# Editing a nanobody against a DUF7674 protein

A tryptophan in a loop marks the binding site on our target, a DUF7674 domain-containing protein from Gammaproteobacteria. All structures and binding effects here are computational predictions, with no experimental measurements behind them.

Target: MCESRDKFCEDVKAKFPQVKEMVEIEYQKRWADYDEKFYSYTWFEALANAINGEMQKSTDPIKYVDLFDFIRYSYLTGTDDIKQTVDVAFVENLFWLISADKARPYWSVLPETLKDLYVKFHRRTPL

Starting nanobody: EVQLLESGGGEVQPGGSLRLSCAASGFTLEPRRLSWYRQAPGKQREWVSEIKYFGRTEYAESVKGRFTISRDNAKNTLYLQMSSLRAEDTAVYYCAKGGGKYYPGEATHWGQGTLVTVKP

Predicted complex (target, then binder):
């Protein structure tokens, strides 16, 4: 159990209550048959999934620019476990099964720090 | 760069045991979700087992109690220990990065597979 990741998760929920509600729906799908314990790492995986769902629906990414900037800030200033959470739980899972046309608006607003993490792992852009 | 390489398949008698290995490169196993799938001839690929963040494991009902998923983070290797094998366990077994019982489309990378044959 990682206290800094849990605080990071609580900070995102507090700053972005509409994001919190969206991710709770996605988080419940992942844990419907498992124990009832909350796992903040899994919450960030669900966040990536929820944002991918927004890309699929062509939701205007302007809604999420402040969220992305906070995640960038948290990566740059956070402990190693926060950096891992941003990199592996969130960024690595972004754009999965998203066509280039639907990815492009989100890629265009994604901070360079997060783009760099994505390309470092995937060796390509999602476009 | 992400690669998964299964090994350890072969022929066994009913009731026998086999351990499959999946060597990962290009990423570390912790903290990622990892899964085993299998595909029998002429059938759809089916989920077998997963290991998640914090080491939580899940199993398909058909293998529960007979199969054990585990990982060795130092060797960067995922395992599937199979026991009490039956003819219906005959399949090509795949390890996957991601996936899961409720998330089959989230398997982002797959190994080439290793064949397990349980003689009738």
């Amino acid at each position: 159990m990682c206290e800094s990741r849990d605080k990071f998760c609580e900070d995102v929920k507090a700053k972005f209550p509409q994001v919190k509600e969206m991710v709770e729906i996605e988080y419940q799908k992942r844990w419907a048959d498992y124990d009832e314990k909350f796992y903040s790492y899994t919450w960030f995986e669900a966040l990536a999934n929820a944002i991918n769902g927004e890309m699929q629906k062509s939701t205007d990414p302007i809604k999420y620019v402040d969220l992305f900037d906070f995640i960038r800030y948290s990566y740059l200033t956070g402990t190693d476990d926060i950096k891992q959470t941003v990199d592996v739980a969130f960024v690595e899972n972004l754009f999965w099964l998203i066509s280039a046309d639907k990815a492009r608006p989100y890629w265009s607003v994604l901070p360079e720090t997060l783009k760099d993490l994505y390309v470092k792992f995937h060796r390509r852009t999602p476009l | 760069e992400v690669q998964l390489l299964e090994s350890g398949g072969g022929e066994v008698q009913p009731g026998g045991s086999l351990r499959l290995s999946c060597a990962a490169s290009g990423f570390t196993l912790e903290p990622r979700r990892l899964s085993w799938y299998r595909q029998a001839p002429g059938k759809q690929r089916e989920w077998v087992s997963e290991i998640k963040y914090f080491g939580r494991t899940e199993y398909a009902e058909s293998v529960k109690g007979r199969f054990t998923i585990s990982r060795d983070n130092a060797k960067n290797t995922l395992y599937l220990q199979m026991s009490s094998l039956r003819a219906e366990d005959t399949a090509v077994y795949y390890c996957a990065k991601g996936g899961g019982k409720y998330y089959p489309g989230e398997a982002t990378h797959w190994g080439q597979g290793t064949l397990v044959t349980v003689k009738p």

Numbering runs sequentially along each chain. Each mutant is made from, and compared with, the best design so far, called the reference.

## Thr108Ser

Does CDR3 position 108 need threonine's methyl group?

Result: Thr108Ser is predicted to leave binding about the same. Serine rests against target Trp96 as threonine does, so the methyl seems dispensable.

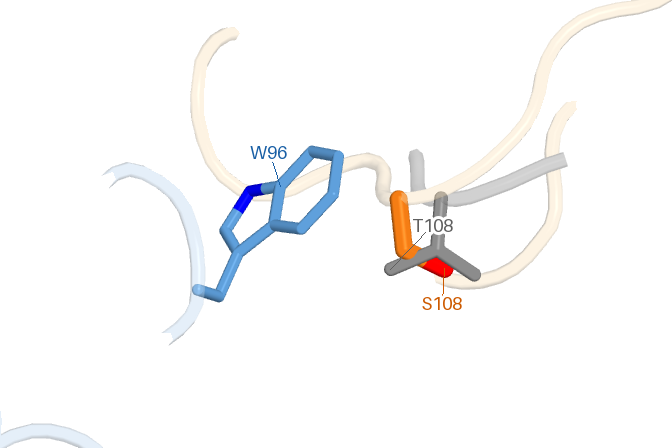
Thr108Ser beside target Trp96, with the old side chain gray, the new one orange and the target blue. Throughout, dashed lines are the polar contacts of just the one model drawn; the text counts only contacts that most of the models share.

## Glu50Tyr

What happens when an acid in CDR2 becomes aromatic?

Result: Glu50Tyr is predicted to diminish binding sharply. Glutamate hydrogen-bonds to target Tyr34, whereas the mutant cannot be placed reliably. The bulky ring may not fit here.

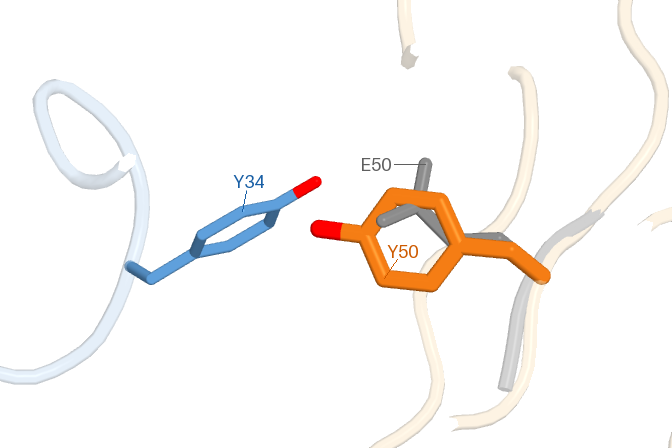
Glu50Tyr, overlaid on the reference pose, near target Tyr34.

## Lys101Ser

How does a short, neutral residue compare with this CDR3 lysine?

Result: Lys101Ser is predicted to boost binding and becomes the reference. Lysine only grazes target Asp33, and serine has no lasting partner. Binder Phe27 gains contact with target Phe121, but hydrogen bonds to target Tyr39 and Asp33 disappear, so the contacts offer no clear explanation.

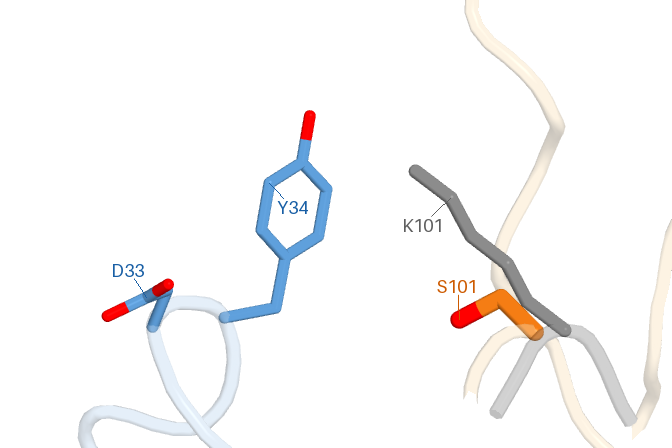
Lys101Ser with target Asp33 and Tyr34.

## Arg56Gly

What follows from removing this CDR2 side chain?

Result: Arg56Gly greatly diminishes predicted binding. Arginine lies against target Tyr39 and hydrogen-bonds to target Thr42. Glycine holds neither, and the nanobody shifts. Fresh contacts elsewhere apparently cannot replace arginine's reach and polar tip.

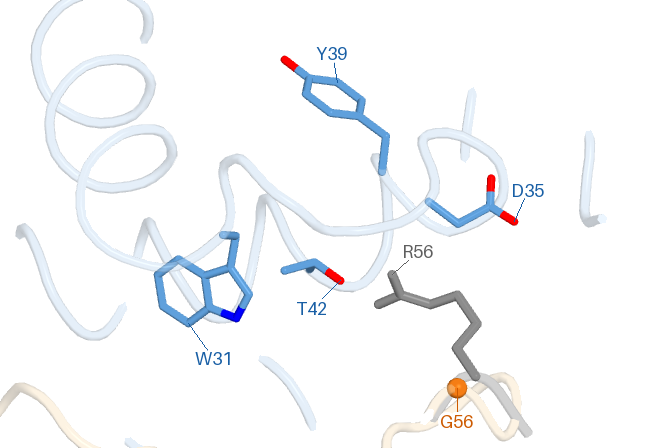
Arg56Gly with target Trp31, Asp35, Tyr39 and Thr42.

## Phe54Gly

Does the nearby CDR2 ring matter?

Result: With Phe54Gly, predicted binding is essentially unchanged, and the reference stays. Phenylalanine merely brushes target Arg5, so there is probably little to lose when glycine gives up that contact.

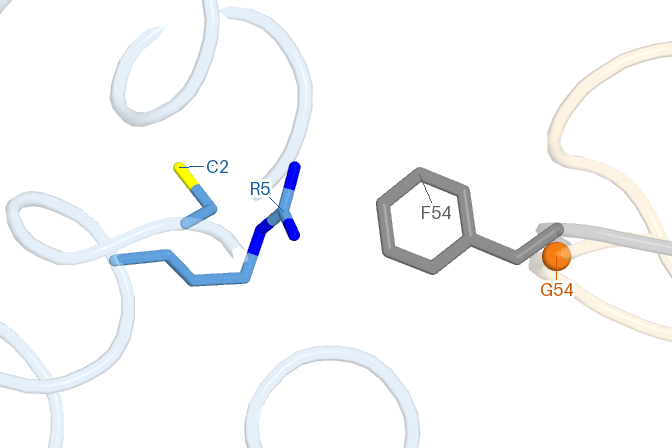
Phe54Gly with target Cys2 and Arg5.

## Arg33Thr

Can threonine stand in for this CDR1 arginine?

Result: Arg33Thr is predicted to diminish binding. Arginine meets target Trp31 and forms a salt bridge with target Glu45. Threonine scarcely reaches that acid, and the pose changes, suggesting that length and positive charge both help.

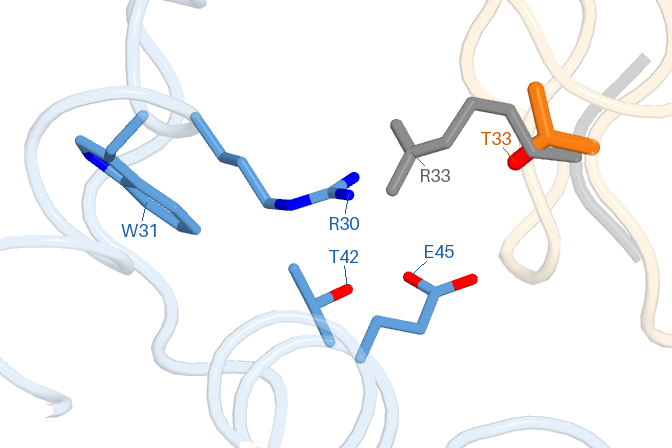
Arg33Thr with target Arg30, Trp31, Thr42 and Glu45.

## Arg32Lys

Are positive side chains interchangeable at CDR1 position 32?

Result: Predicted binding is severely diminished by Arg32Lys. Arginine sits against target Val88 and forms a salt bridge with target Glu92; the mutant has no dependable placement. Lysine keeps the charge, so arginine's flat tip, with its several hydrogen-bond donors, may be what counts.

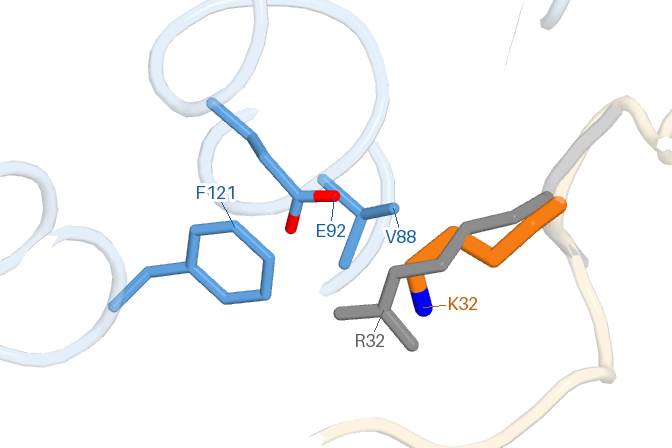
Arg32Lys, overlaid on the reference pose, with target Val88, Glu92 and Phe121.

## Thr108Arg

How does a long, charged residue fare at CDR3 position 108?

Result: Thr108Arg leaves predicted binding about level and is not kept. Like threonine and serine, arginine leans on target Trp96, a contact that appears to accept quite different side chains.

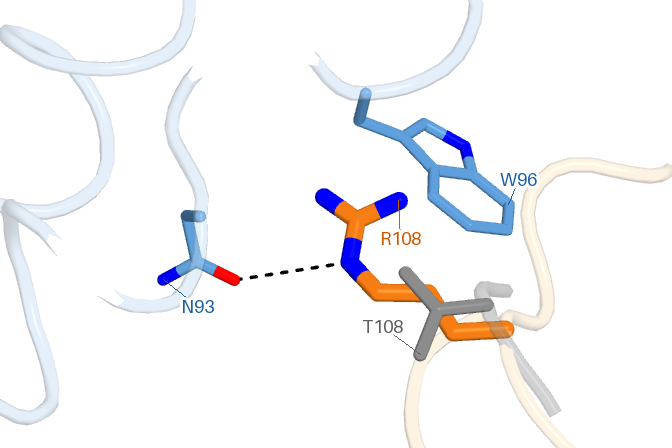
Thr108Arg with target Asn93 and Trp96.

## Pro31Ser

What does exchanging CDR1's proline for serine do?

Result: Pro31Ser is predicted to diminish binding greatly. Proline nestles among target Tyr41, Gln84 and Val88, all in helices, while the mutant finds no convincing pose. The ring probably supplies nonpolar surface and loop rigidity that serine lacks.

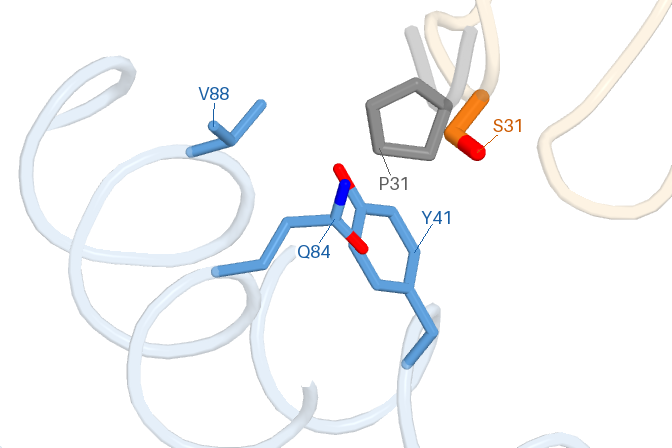
Pro31Ser, overlaid on the reference pose, with target Tyr41, Gln84 and Val88.

## Lys52Trp, Gly105Met and Thr108Met

What comes of adding hydrophobic bulk to CDR2 and CDR3?

Result: Together, Lys52Trp, Gly105Met and Thr108Met diminish predicted binding. In CDR2, tryptophan reaches target Tyr39, where lysine has no stable partner. In CDR3, neither methionine engages the target, so threonine's contact with target Trp96 and glycine's faint ones with target Trp96 and Leu97 vanish. The nanobody shifts, and no single edit can be blamed.

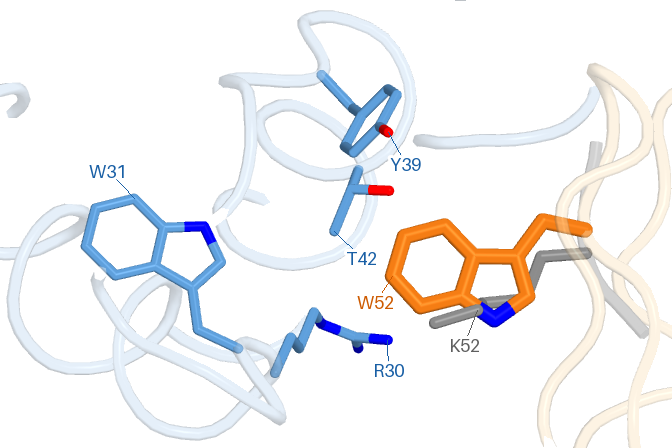
Lys52Trp with target Arg30, Trp31, Tyr39 and Thr42.

## Phe54Trp

Does a larger ring suit CDR2 position 54?

Result: Phe54Trp is predicted to diminish binding. Phenylalanine only skims target Arg5, whereas tryptophan settles on target Tyr39. However, binder Arg56 loses that tyrosine and binder Arg33 loses target Trp31, so the larger ring may displace more useful contacts.

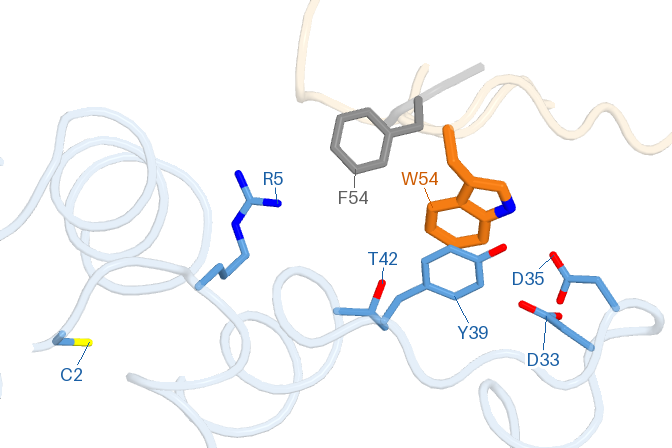
Phe54Trp with target residues including Arg5 and Tyr39.

## Arg56Lys

Can lysine do arginine's job in CDR2?

Result: Arg56Lys diminishes predicted binding. Lysine trades the contacts with target Tyr39 and Thr42 for a salt bridge to target Asp35. The penalty is smaller than glycine's, suggesting that a long, positive side chain supplies only part of what arginine offers.

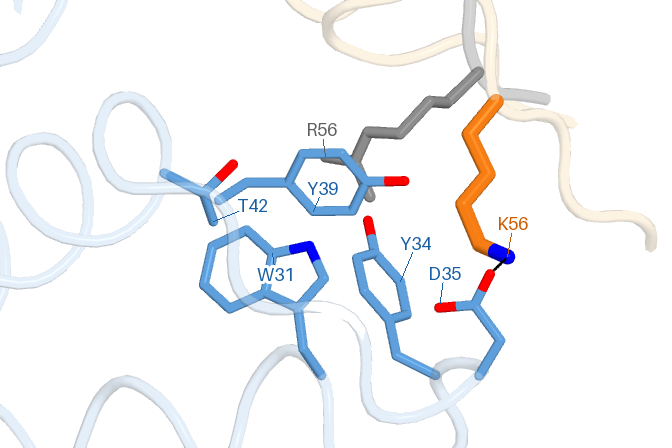
Arg56Lys with target residues including Asp35, Tyr39 and Thr42.

## Phe27Tyr

What difference does a hydroxyl make on this CDR1 ring?

Result: Phe27Tyr is predicted to diminish binding. Both rings meet target Phe121, although the pose moves. The contacts leave the loss unexplained; a polar hydroxyl may be awkward beside this nonpolar partner.

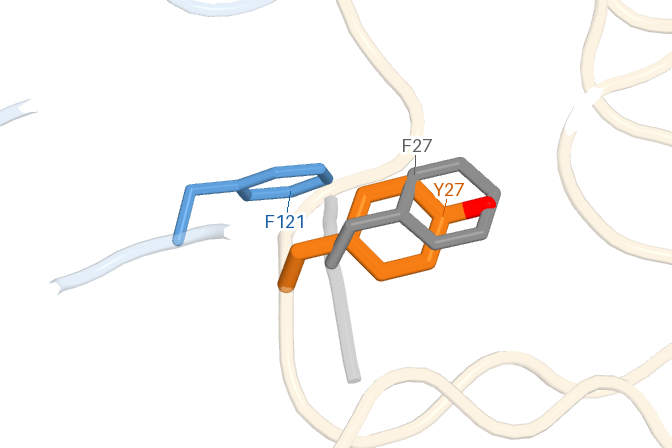
Phe27Tyr with target Phe121.

## Glu50Gln, Tyr53Thr and Arg56Tyr

How does CDR2 respond to losing two charges and relocating a tyrosine?

Result: Glu50Gln, Tyr53Thr and Arg56Tyr together are predicted to diminish binding steeply. No trustworthy pose emerges. In the reference, binder Glu50 has no regular partner, but binder Tyr53 lies against target Tyr39 and Tyr41, and binder Arg56 engages target Tyr39 and Thr42. Disturbing that aromatic patch is a plausible cause, though the edits cannot be separated.

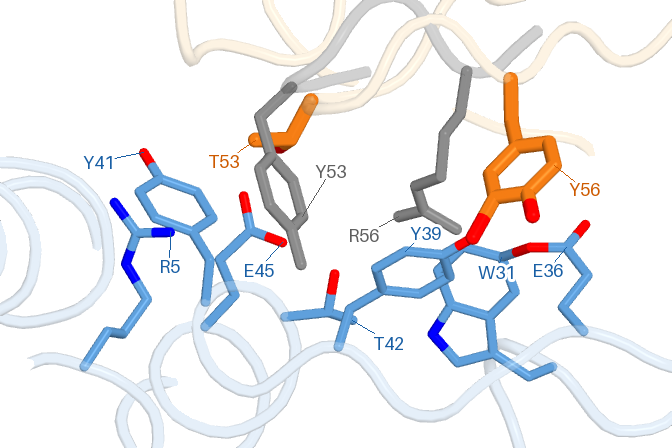
Arg56Tyr and Tyr53Thr with target residues including Tyr39, Tyr41 and Thr42.

## Leu34Met, Gly98Ala and Thr108Ala

What do a CDR1 methionine and two CDR3 alanines bring?

Result: Leu34Met, Gly98Ala and Thr108Ala jointly boost predicted binding, and they join Lys101Ser in the reference. Binder positions 34 and 98 make no persistent target contact before or after, while Ala108 keeps target Trp96. The pose shifts, bringing binder Lys52 onto target Tyr34 and taking binder Arg56 off target Tyr39. The loops may be settling differently, but the credit belongs to the group.

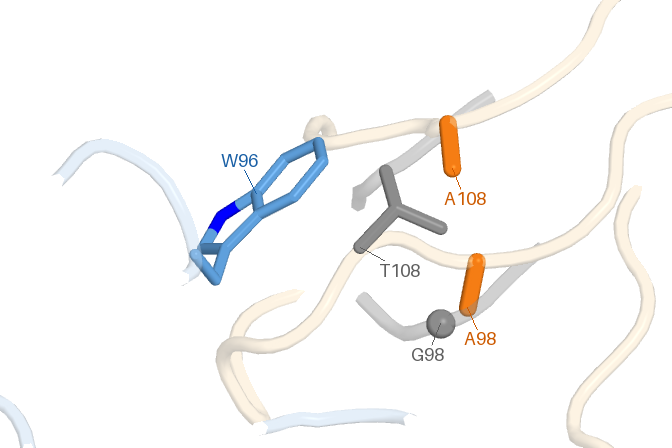
Thr108Ala and Gly98Ala with target Trp96.

## Lys52Thr, Glu58Val and Gly100His

What if CDR2 gives up two charges while CDR3 takes a histidine?

Result: Combining Lys52Thr, Glu58Val and Gly100His is predicted to diminish binding greatly. Binder position 52 switches from target Tyr34 to Trp31, while valine retains glutamate's contact with target Tyr34. Histidine preserves glycine's backbone hydrogen bond to target Asn49 and adds packing and a hydrogen bond to target Glu45. These richer contacts do not account for the loss.

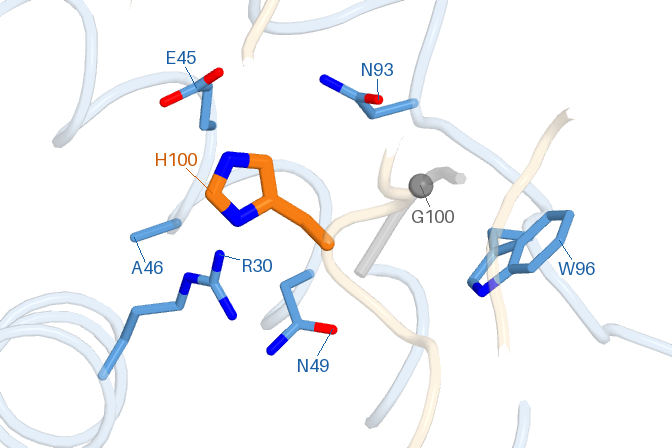
Gly100His with target residues including Glu45 and Asn49.

## Phe54Gly on the updated reference

Does removing the CDR2 ring act the same way in this background?

Result: Here Phe54Gly is predicted to boost binding, and it enters the reference. Both residues only graze target Tyr39, and binder Lys52 loses target Tyr34, so the contacts give no reason for the gain. Since the same edit is neutral earlier, glycine's small size or flexibility may help only alongside the intervening edits.

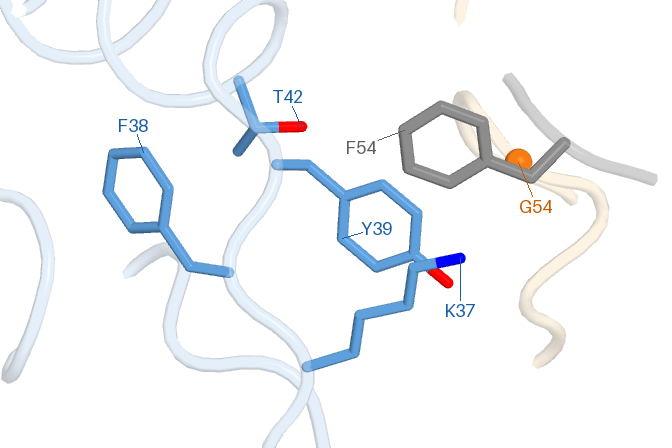
Phe54Gly with target Lys37, Phe38, Tyr39 and Thr42.

## Gly100Leu, Tyr102Phe and Tyr103Phe

How does a more hydrophobic CDR3 fare?

Result: Gly100Leu, Tyr102Phe and Tyr103Phe together diminish predicted binding. Leucine presses against target Trp31, Asn49, Asn93 and Trp96, where glycine makes little contact. However, binder position 102 lets go of target Trp31, and position 103 loses its hydrogen bond and most of its contact with target Arg30. The tyrosine hydroxyls may matter, or leucine may crowd the loop.

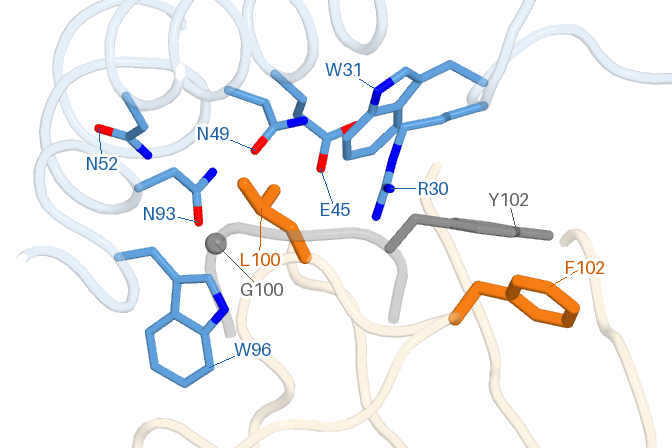
Gly100Leu and Tyr102Phe with target residues including Trp31, Asn49, Asn93 and Trp96.

## What this target wants

The best design carries Leu34Met, Phe54Gly, Gly98Ala, Lys101Ser and Thr108Ala. These edits are predicted to boost binding greatly over the start, with moderate confidence in the modelled interface.

Final nanobody: EVQLLESGGGEVQPGGSLRLSCAASGFTLEPRRMSWYRQAPGKQREWVSEIKYGGRTEYAESVKGRFTISRDNAKNTLYLQMSSLRAEDTAVYYCAKAGGSYYPGEAAHWGQGTLVTVKP

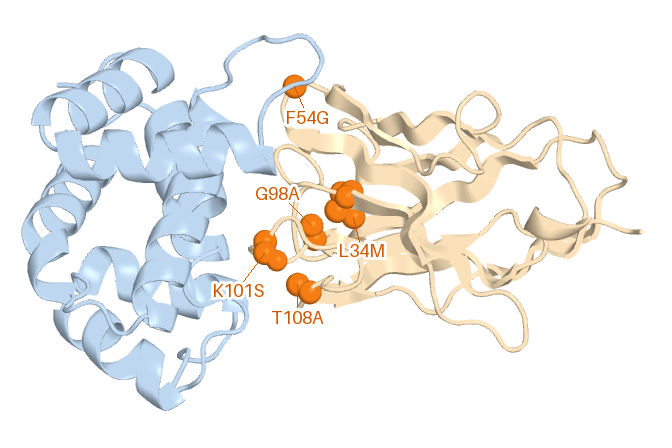
The final complex, with the target pale blue, the binder pale orange and side chains that differ from the start as orange spheres.

The predictions favor a binder anchored by a rigid Pro31 against target Tyr41, Gln84 and Val88, and by Arg32 paired with target Glu92. They also favor arginine at binder positions 33 and 56, although the partners vary: in the final model, Arg56 pairs with target Asp33 and Arg33 is not among the main contacts.

Around these, the favored design sets Tyr53 against target Tyr39 and Tyr41, Lys97 against target Glu92, Tyr102 against target Trp31 and Tyr103 against target Arg30, though none is tested alone. Small residues suffice at binder positions 54 and 101, and at 108 beside target Trp96.

The predictions argue against swapping binder Arg32 or Arg56 for lysine, placing tyrosine at 27 or 50, and placing tryptophan at 54. Bulk at binder position 100 is also suspect, though it appears only alongside other edits.